Q: The target is a histidine phosphatase family protein from Gammaproteobacteria.

Target sequence: MKHLLIVRHAKSAWSDASLRDFDRPLNKRGEHDAPEMGARLKSRSLVPQQMIASPARRALRTAQLLAAQFDYPVADIEIVDGLYEAGTGDWLALIGALPEALECVLAVGHNPTITELANLLCPAARIDNVPTCGVLHLGYGSTPWCAVAGTRPLEWDFDYPKR

Starting nanobody, numbered sequentially: QVQLQESGGGLVQAGGSLRLSCAASGYDFSTLTFGWYRQAPGKEREFVAAITSDGGTYYADSVKGRFTISRDNAKNTVYLQMNSLKPEDTAVYYCAAYQFINRIGVYWGQGTQVTVSS

The predicted pose of the binder on its target:
């Protein structure tokens, strides 16, 4: 069974106009929500063997906060430079490149691409929008990673922060 | 640096066939997994087919039985044989190469246009 966890970064701050978009940090809500979503995933035994993130500060920080809930070393987070401005094709190719030994992978990216990707991989979910720190879980059978993009998941779940 | 060059696109009548080629250079071809993707006007890029380094092949449901992916390690080339083409297959077709070696990496070709007229 292969598990793919697609995450939109947690809520970011807009308060410092001197920062480039790439450098915008999480806000207080984002710092709170990411650990909560990580704890939910852990309670479901959905702990990734490989974590992947966009290099943007808000995406990487989201991944680091999730990693803390999994006892996953932050140094082992794979940072993929192309995810900052990726389209869905780049995401599909990234997923296809995953080593076959991995059975659970979590990747953090940005909208609108995360929402578009969610609907490409799992149209049955009919997701209008993946909110900040929203998580789409996709479960596949014996499907190799290179074929995930052409295969419907056997199971899916969509979760996101609530107060 | 990996370079990918697609060729073989063009205009074809519905029911016809085309063979796309993807020539790869700049690294050890035999160790890579390759994919074909396509992007129709106004749509997102979608998966078409993949071939692993050991020759395993995989297809999107929309092309199964009509398309065949293959590779020639001696020529460093990946092929997509497209049969029974439909107007819905009209798109720019992209070759992708991917491998996990210490870091996940994906390389894209420039794309080749396939137009299927009714």
């Amino acid at each position: 069974m292969k598990h793919l966890l697609i995450v939109r970064h947690a809520k970011s701050a807009w308060s410092d106009a001197s920062l480039r978009d790439f450098d915008r940090p999480l806000n207080k809500r984002g710092e709170h929500d990411a650990p909560e979503m990580g704890a939910r995933l852990k309670s479901r035994s959905l702990v990734p063997q490989q974590m992947i993130a966009s290099p943007a500060r808000r995406a990487l920080r989201t991944a680091q906060l999730l990693a803390a809930q999994f006892d996953y070393p932050v140094a082992d987070i794979e940072i993929v430079d192309g995810l900052y401005e990726a389209g869905t094709g780049d995401w599909l190719a990234l997923i296809g490149a995953l080593p076959e030994a991995l059975e659970c992978v979590l990747a953090v990216g940005h909208n609108p691409t995360i929402t578009e990707l969610a609907n490409l991989l799992c149209p049955a979910a009919r997701i209008d929008n993946v909110p900040t720190c929203g998580v789409l879980h996709l479960g596949y059978g014996s499907t190799p990673w290179c074929a995930v993009a052409g295969t419907r998941p056997l199971e899916w779940d969509f979760d996101y922060p609530k107060r | 640096q990996v370079q990918l060059q697609e060729s073989g696109g063009g205009l074809v009548q519905a029911g016809g066939s085309l063979r796309l080629s993807c020539a790869a250079s700049g690294y050890d071809f035999s160790t890579l997994t390759f994919g074909w993707y396509r992007q129709a006007p106004g749509k997102e890029r979608e998966f078409v087919a993949a071939i692993t380094s050991d020759g395993g092949t995989y297809y999107a449901d929309s092309v199964k039985g009509r398309f065949t992916i293959s590779r020639d390690n001696a020529k460093n080339t990946v092929y997509l044989q497209m049969n029974s083409l439909k107007p819905e297959d009209t798109a720019v077709y992209y070759c992708a190469a991917y491998q996990f070696i210490n870091r996940i990496g994906v390389y894209w070709g420039q794309g080749t246009q396939v137009t299927v007229s009714s």

A: All structures and binding outcomes here come from computation, not measurement.

Q: How would a mutant with T to L at position 33 and Y to S at position 98 fare against the starting design?

A: Likely on par, so neither substitution is kept. In the binder's CDR1, T33 rests against target C146, which L33 only grazes. In CDR3, S98 trades the tyrosine's packing on target G96, A97 and C146 for a hydrogen bond to the A93 backbone, which may offset the losses.

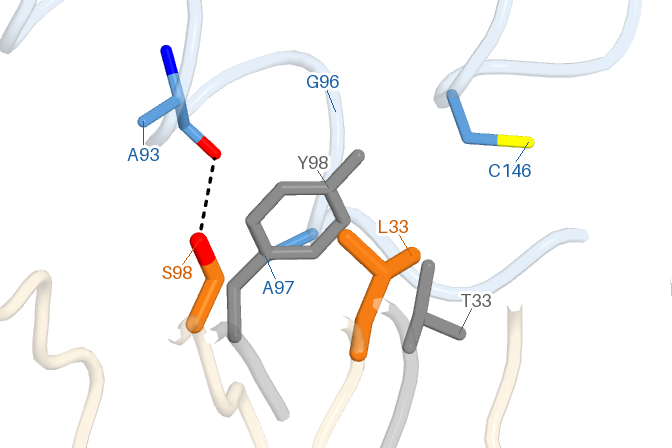
T33L and Y98S near target A93, G96, A97 and C146, with old side chains gray, new ones orange and target residues blue. Throughout, dashed lines are the polar contacts of just the one model drawn; some don't hold up in repeat predictions, and the text doesn't count them.

Q: Is A to K at position 50, with Y to M at position 58, predicted to weaken binding?

A: Yes, greatly. In CDR2, A50 sits against target C146, and Y58 against P144 and A147. The mutant cannot be placed reliably, so its contacts are unknown. A long, charged lysine may not fit there, or the ring may be missed.

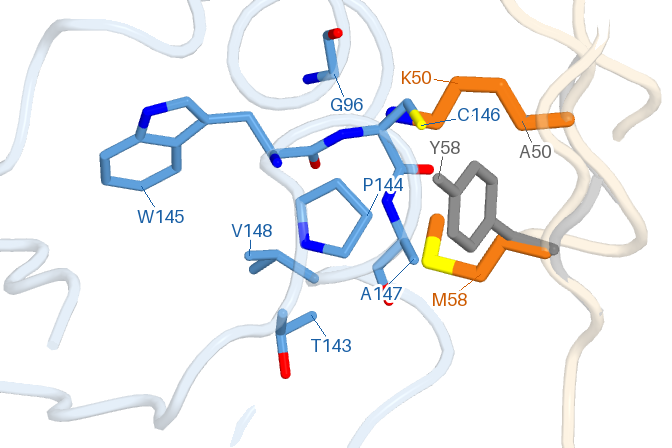
A50K and Y58M laid onto the earlier pose, near target G96 and T143 to V148.

Q: How does F to Y at position 100 compare in predicted affinity?

A: It far outperforms the starting design and becomes the running best. Either ring in CDR3 lies against target P99, and binder E44 loses its hydrogen bond to target T88. The added hydroxyl may suit a partly exposed site, but the contacts don't explain the gain.

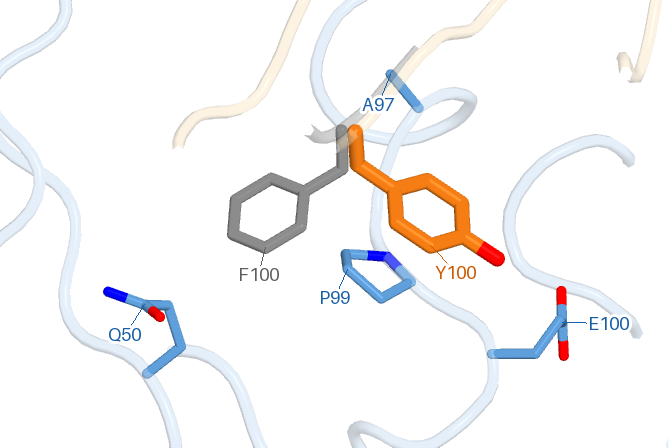
F100Y near target Q50, A97, P99 and E100.

Q: Does Y to H at position 59, with G to V at position 105, reduce predicted affinity?

A: Yes, it does. Before and after, these binder positions only brush target G150 and A97, respectively. Binder R45 even gains a backbone hydrogen bond with target G89, so the cause is unclear.

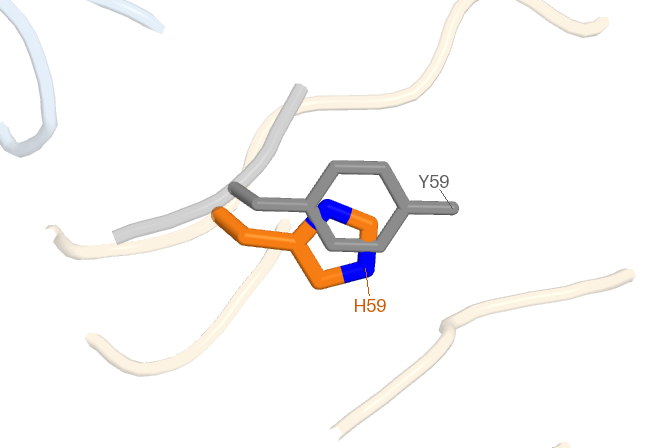
Y59H, with no target residue close enough to draw.

Q: How would Y to F at position 100, with N to S at position 102, fare?

A: Likely far worse than the running best. F100 still meets target P99, and S102, like the asparagine, hardly reaches target E78. Undoing the earlier gain at position 100 is the probable cause, though the serine may contribute.

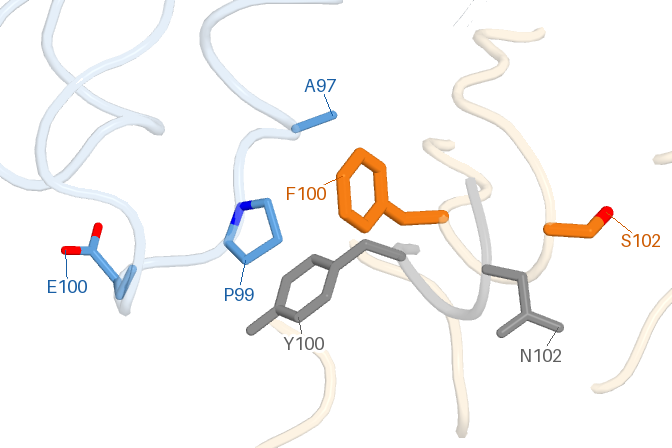
Y100F and N102S near target A97, P99 and E100.

Q: Is V to F at position 106 expected to bind worse?

A: Yes, much worse. Both CDR3 side chains contact target A93, but the binder shifts and its framework Y37 loses that same alanine. The larger ring apparently lacks room in this setting.

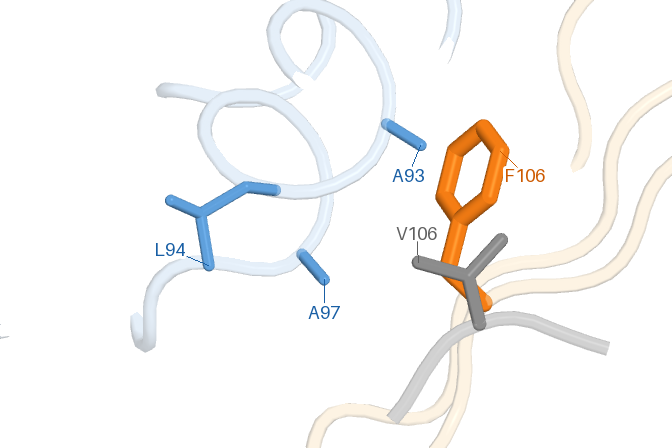
V106F near target A93, L94 and A97.

Q: How does Y to H at position 98 compare in predicted affinity?

A: It falls far short of the running best. Histidine keeps target G96 and A97 but loses C146, while binder I104 comes away from target A97 and L98. A polar ring may be poorly satisfied on this nonpolar patch.

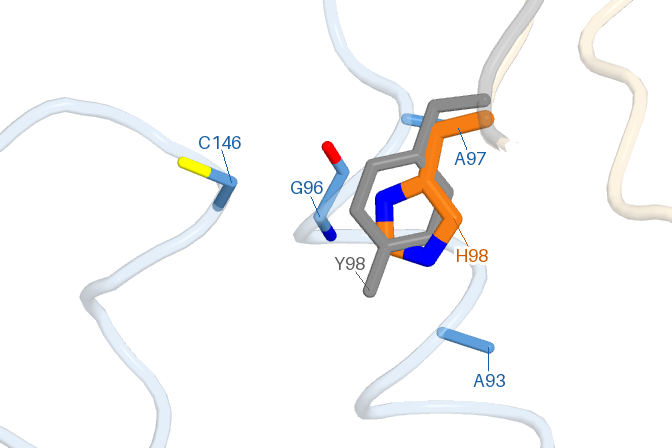
Y98H near target A93, G96, A97 and C146.

Q: Does T to H at position 33, with R to P at position 103, lower predicted affinity?

A: Yes, sharply. H33 retains target C146, but P103 loses the arginine's light touch on target E78, and binder I104 leaves target I52 and L98. Proline restricts the backbone and may distort CDR3, although the histidine cannot be cleared.

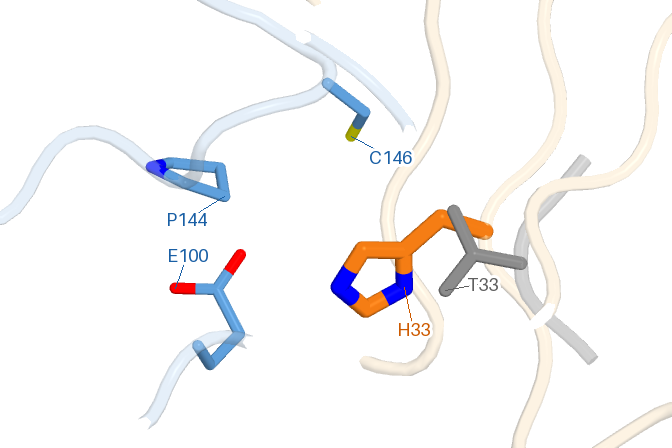
T33H near target E100, P144 and C146.

Q: How would Y to L at position 98 fare?

A: Likely on par, so the running best stays. Leucine keeps target G96 and A97 and swaps C146 for A93. Binder I104 loses the same contacts as with histidine, so reaching A93, as serine also does, may be what compensates.

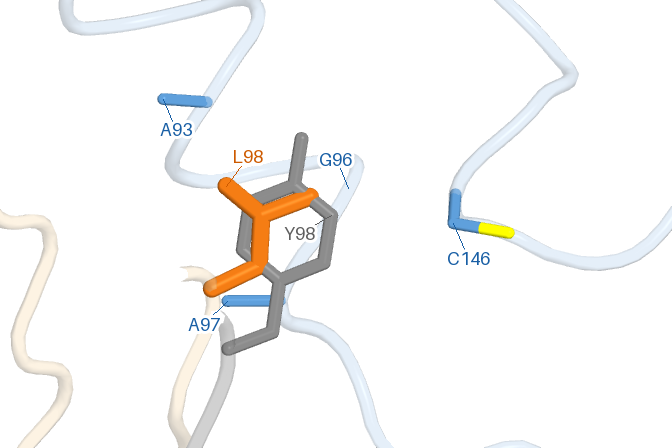
Y98L near target A93, G96, A97 and C146.

Q: Is G to T at position 105 expected to bind worse?

A: No, better, and it joins Y100 in the running best. Both residues merely skim target A97. Threonine might steady CDR3, but the contacts offer no explanation, and the similarly branched valine belongs to an unfavorable pair.

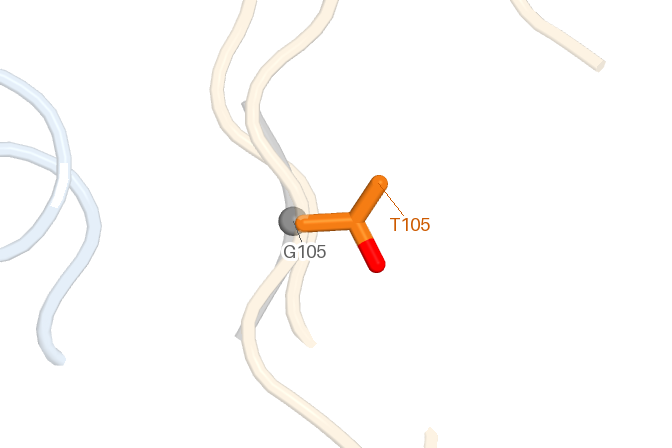
G105T, with no target residue close enough to draw.

Q: How does Y to F at position 59, with Y to R at position 100, compare in predicted affinity?

A: It falls far below the running best. Position 59 still just brushes target G150. R100 keeps target P99 and adds hydrogen bonds to the G96, A97 and L98 backbone, yet binder Y37 loses target A93 and binder I104 loses I52. Accommodating the long, charged side chain may cost more than those bonds return.

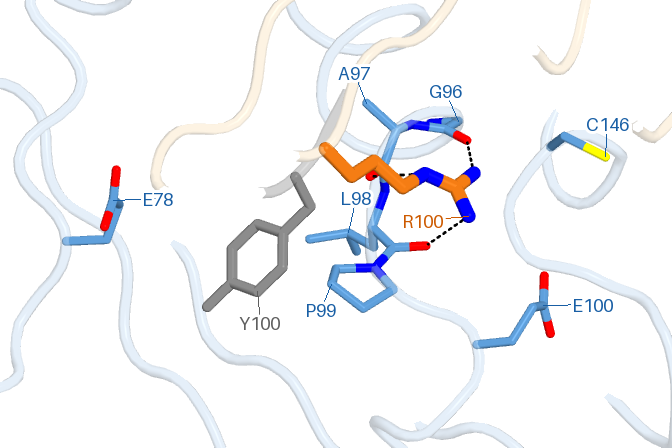
Y100R near target E78, G96 to E100, and C146.

Q: Does Y to N at position 100, with N to D at position 102, reduce predicted affinity?

A: No, it raises it, and both substitutions enter the running best. N100 keeps target P99 and hydrogen-bonds to the A97 backbone, while binder I104 also reaches P99. Position 102 has no stable contact either way. A compact polar group plausibly suits this exposed backbone, but the two effects cannot be separated.

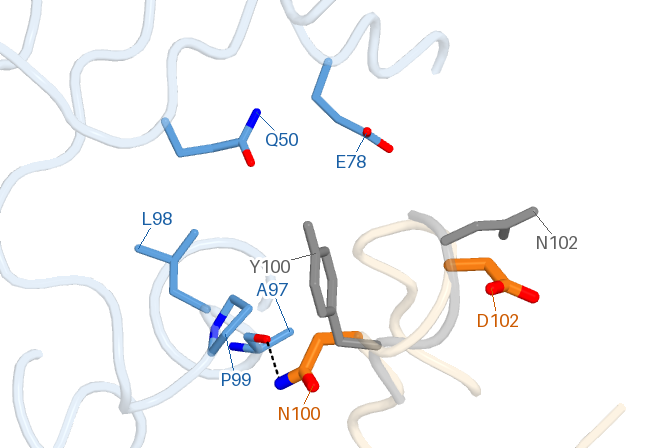
Y100N and N102D near target Q50, E78, A97, L98 and P99.

Q: How would T to G at position 105, with V to F at position 106, fare?

A: Likely far worse. G105 still skims target A97, and F106 extends from A93 to D90 and L94. However, binder Y37 loses target A93, and the salt bridge that binder R103 now makes with target E78 breaks. Removing the helpful threonine may add to the cost of fitting the ring.

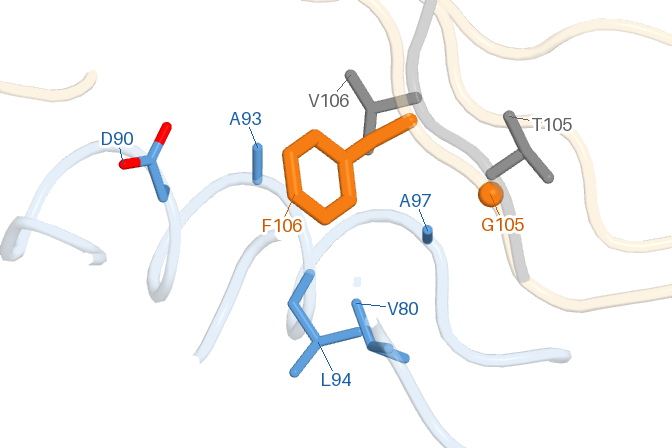
T105G and V106F near target V80, D90, A93, L94 and A97.

Q: Is I to T at position 104, with V to F at position 106, expected to bind worse?

A: Yes, far worse. I104 nestles against target I52, L94, A97 and P99, and its backbone hydrogen-bonds to E78. The smaller, polar threonine only grazes E78 and V80, while F106, like valine, contacts just A93. A hydrophobic anchor seems lost, though the phenylalanine may share the blame.

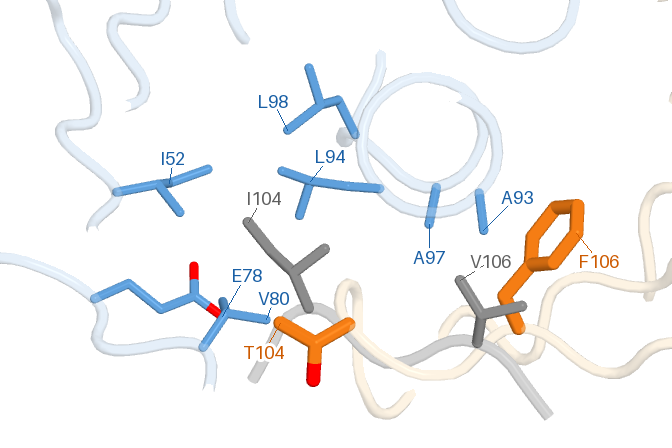
I104T and V106F near target I52, E78, V80, A93, L94, A97 and L98.

Q: How does Y to L at position 98, with V to F at position 106, compare in predicted affinity?

A: It outperforms the running best, and both are carried forward. L98 again swaps target C146 for A93, while F106 spreads from A93 to G82, D90 and L94. Binder Y37 still loses A93, but binder E44 gains target T88 and L120. Alone, in an earlier background, leucine is neutral and phenylalanine harmful, so the smaller residue at 98 may let the ring settle.

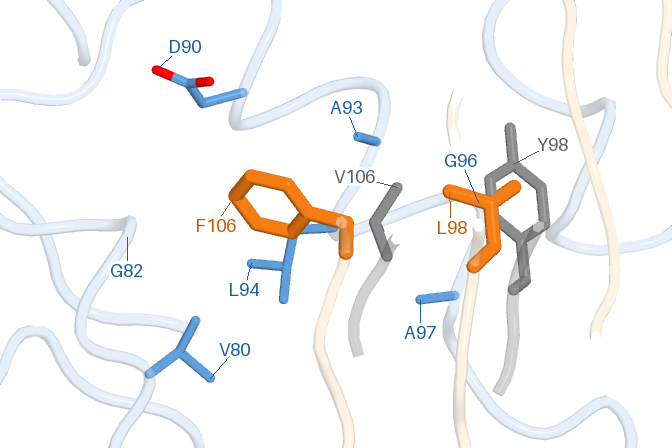
Y98L and V106F near target V80, G82, D90, A93, L94, G96 and A97.

Q: Does L to G at position 98, with I to V at position 104, reduce predicted affinity?

A: Yes, greatly. Glycine gives up target A93 and G96 and hardly touches A97. V104 contacts target L94 and L98 but loses Q50, E78, A97 and P99. Trimming both side chains probably leaves the interface underfilled.

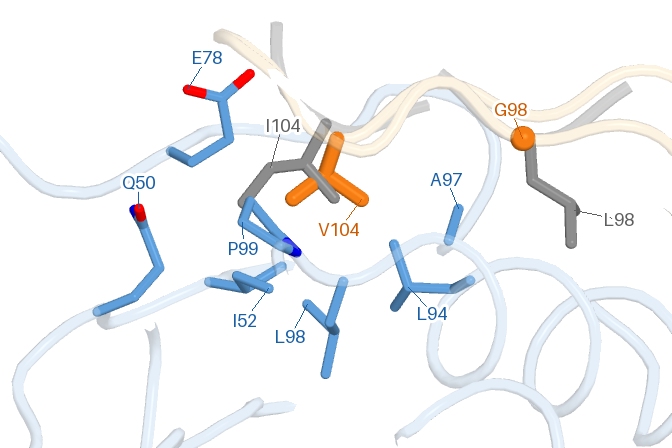
L98G and I104V near target Q50, I52, E78, L94, A97, L98 and P99.

Q: How would F to Y at position 106 fare?

A: Likely on par, so phenylalanine stays. Tyrosine keeps target D90, A93 and L94 but loses G82, while binder T33 regains target C146. The hydroxyl seems tolerated without adding anything.

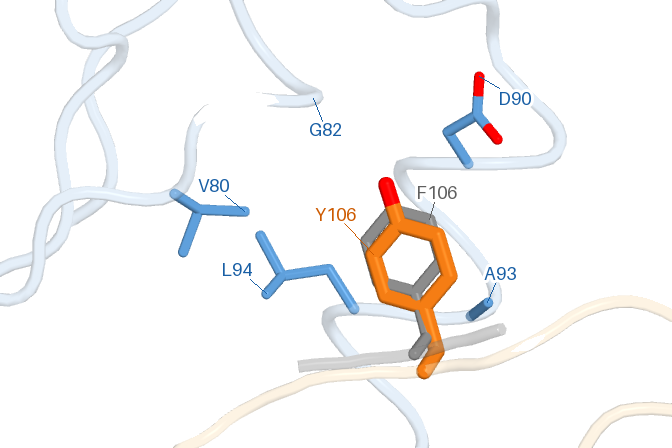
F106Y near target V80, G82, D90, A93 and L94.

Q: Which design is best overall?

A: The one with L98, N100, D102, T105 and F106. It is predicted to bind far better than the start, with a confidently modelled interface.

Final sequence: QVQLQESGGGLVQAGGSLRLSCAASGYDFSTLTFGWYRQAPGKEREFVAAITSDGGTYYADSVKGRFTISRDNAKNTVYLQMNSLKPEDTAVYYCAALQNIDRITFYWGQGTQVTVSS

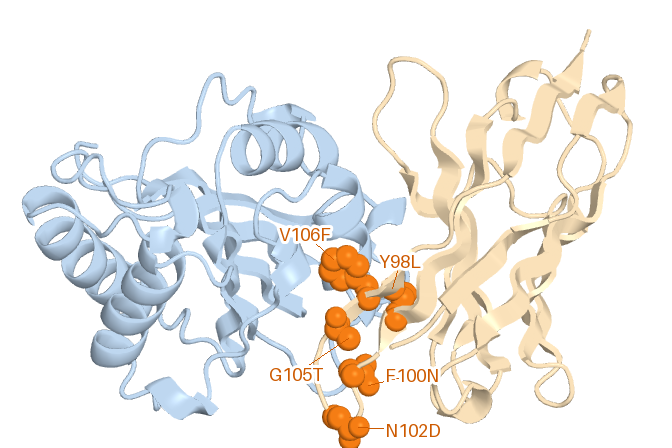
The final complex, with the target pale blue, the binder pale orange and side chains that differ from the start as orange spheres.

Q: What does this target want from a binder?

A: The predictions favor nonpolar coverage of the target's helical surface around A93 and A97: leucine at binder position 98 paired with phenylalanine or tyrosine at 106, and isoleucine at 104 reaching toward P99. They favor a neutral polar residue at 100, tyrosine or asparagine (the latter alongside D102), and threonine over glycine at 105.

The modelled interface also keeps binder R103 paired with target E78 and binder W108 hydrogen-bonded to target D90. Binder F47, the small A50 and the aromatic Y58 cover the target's P144 to G150 stretch.

The predictions disfavor histidine at 98 and phenylalanine at 106 while 98 remains tyrosine. Less certainly, since these come from paired substitutions, they disfavor lysine at 50, arginine at 100, proline at 103 and smaller side chains at 104. Extra hydrogen bonds alone do not reliably improve predicted binding.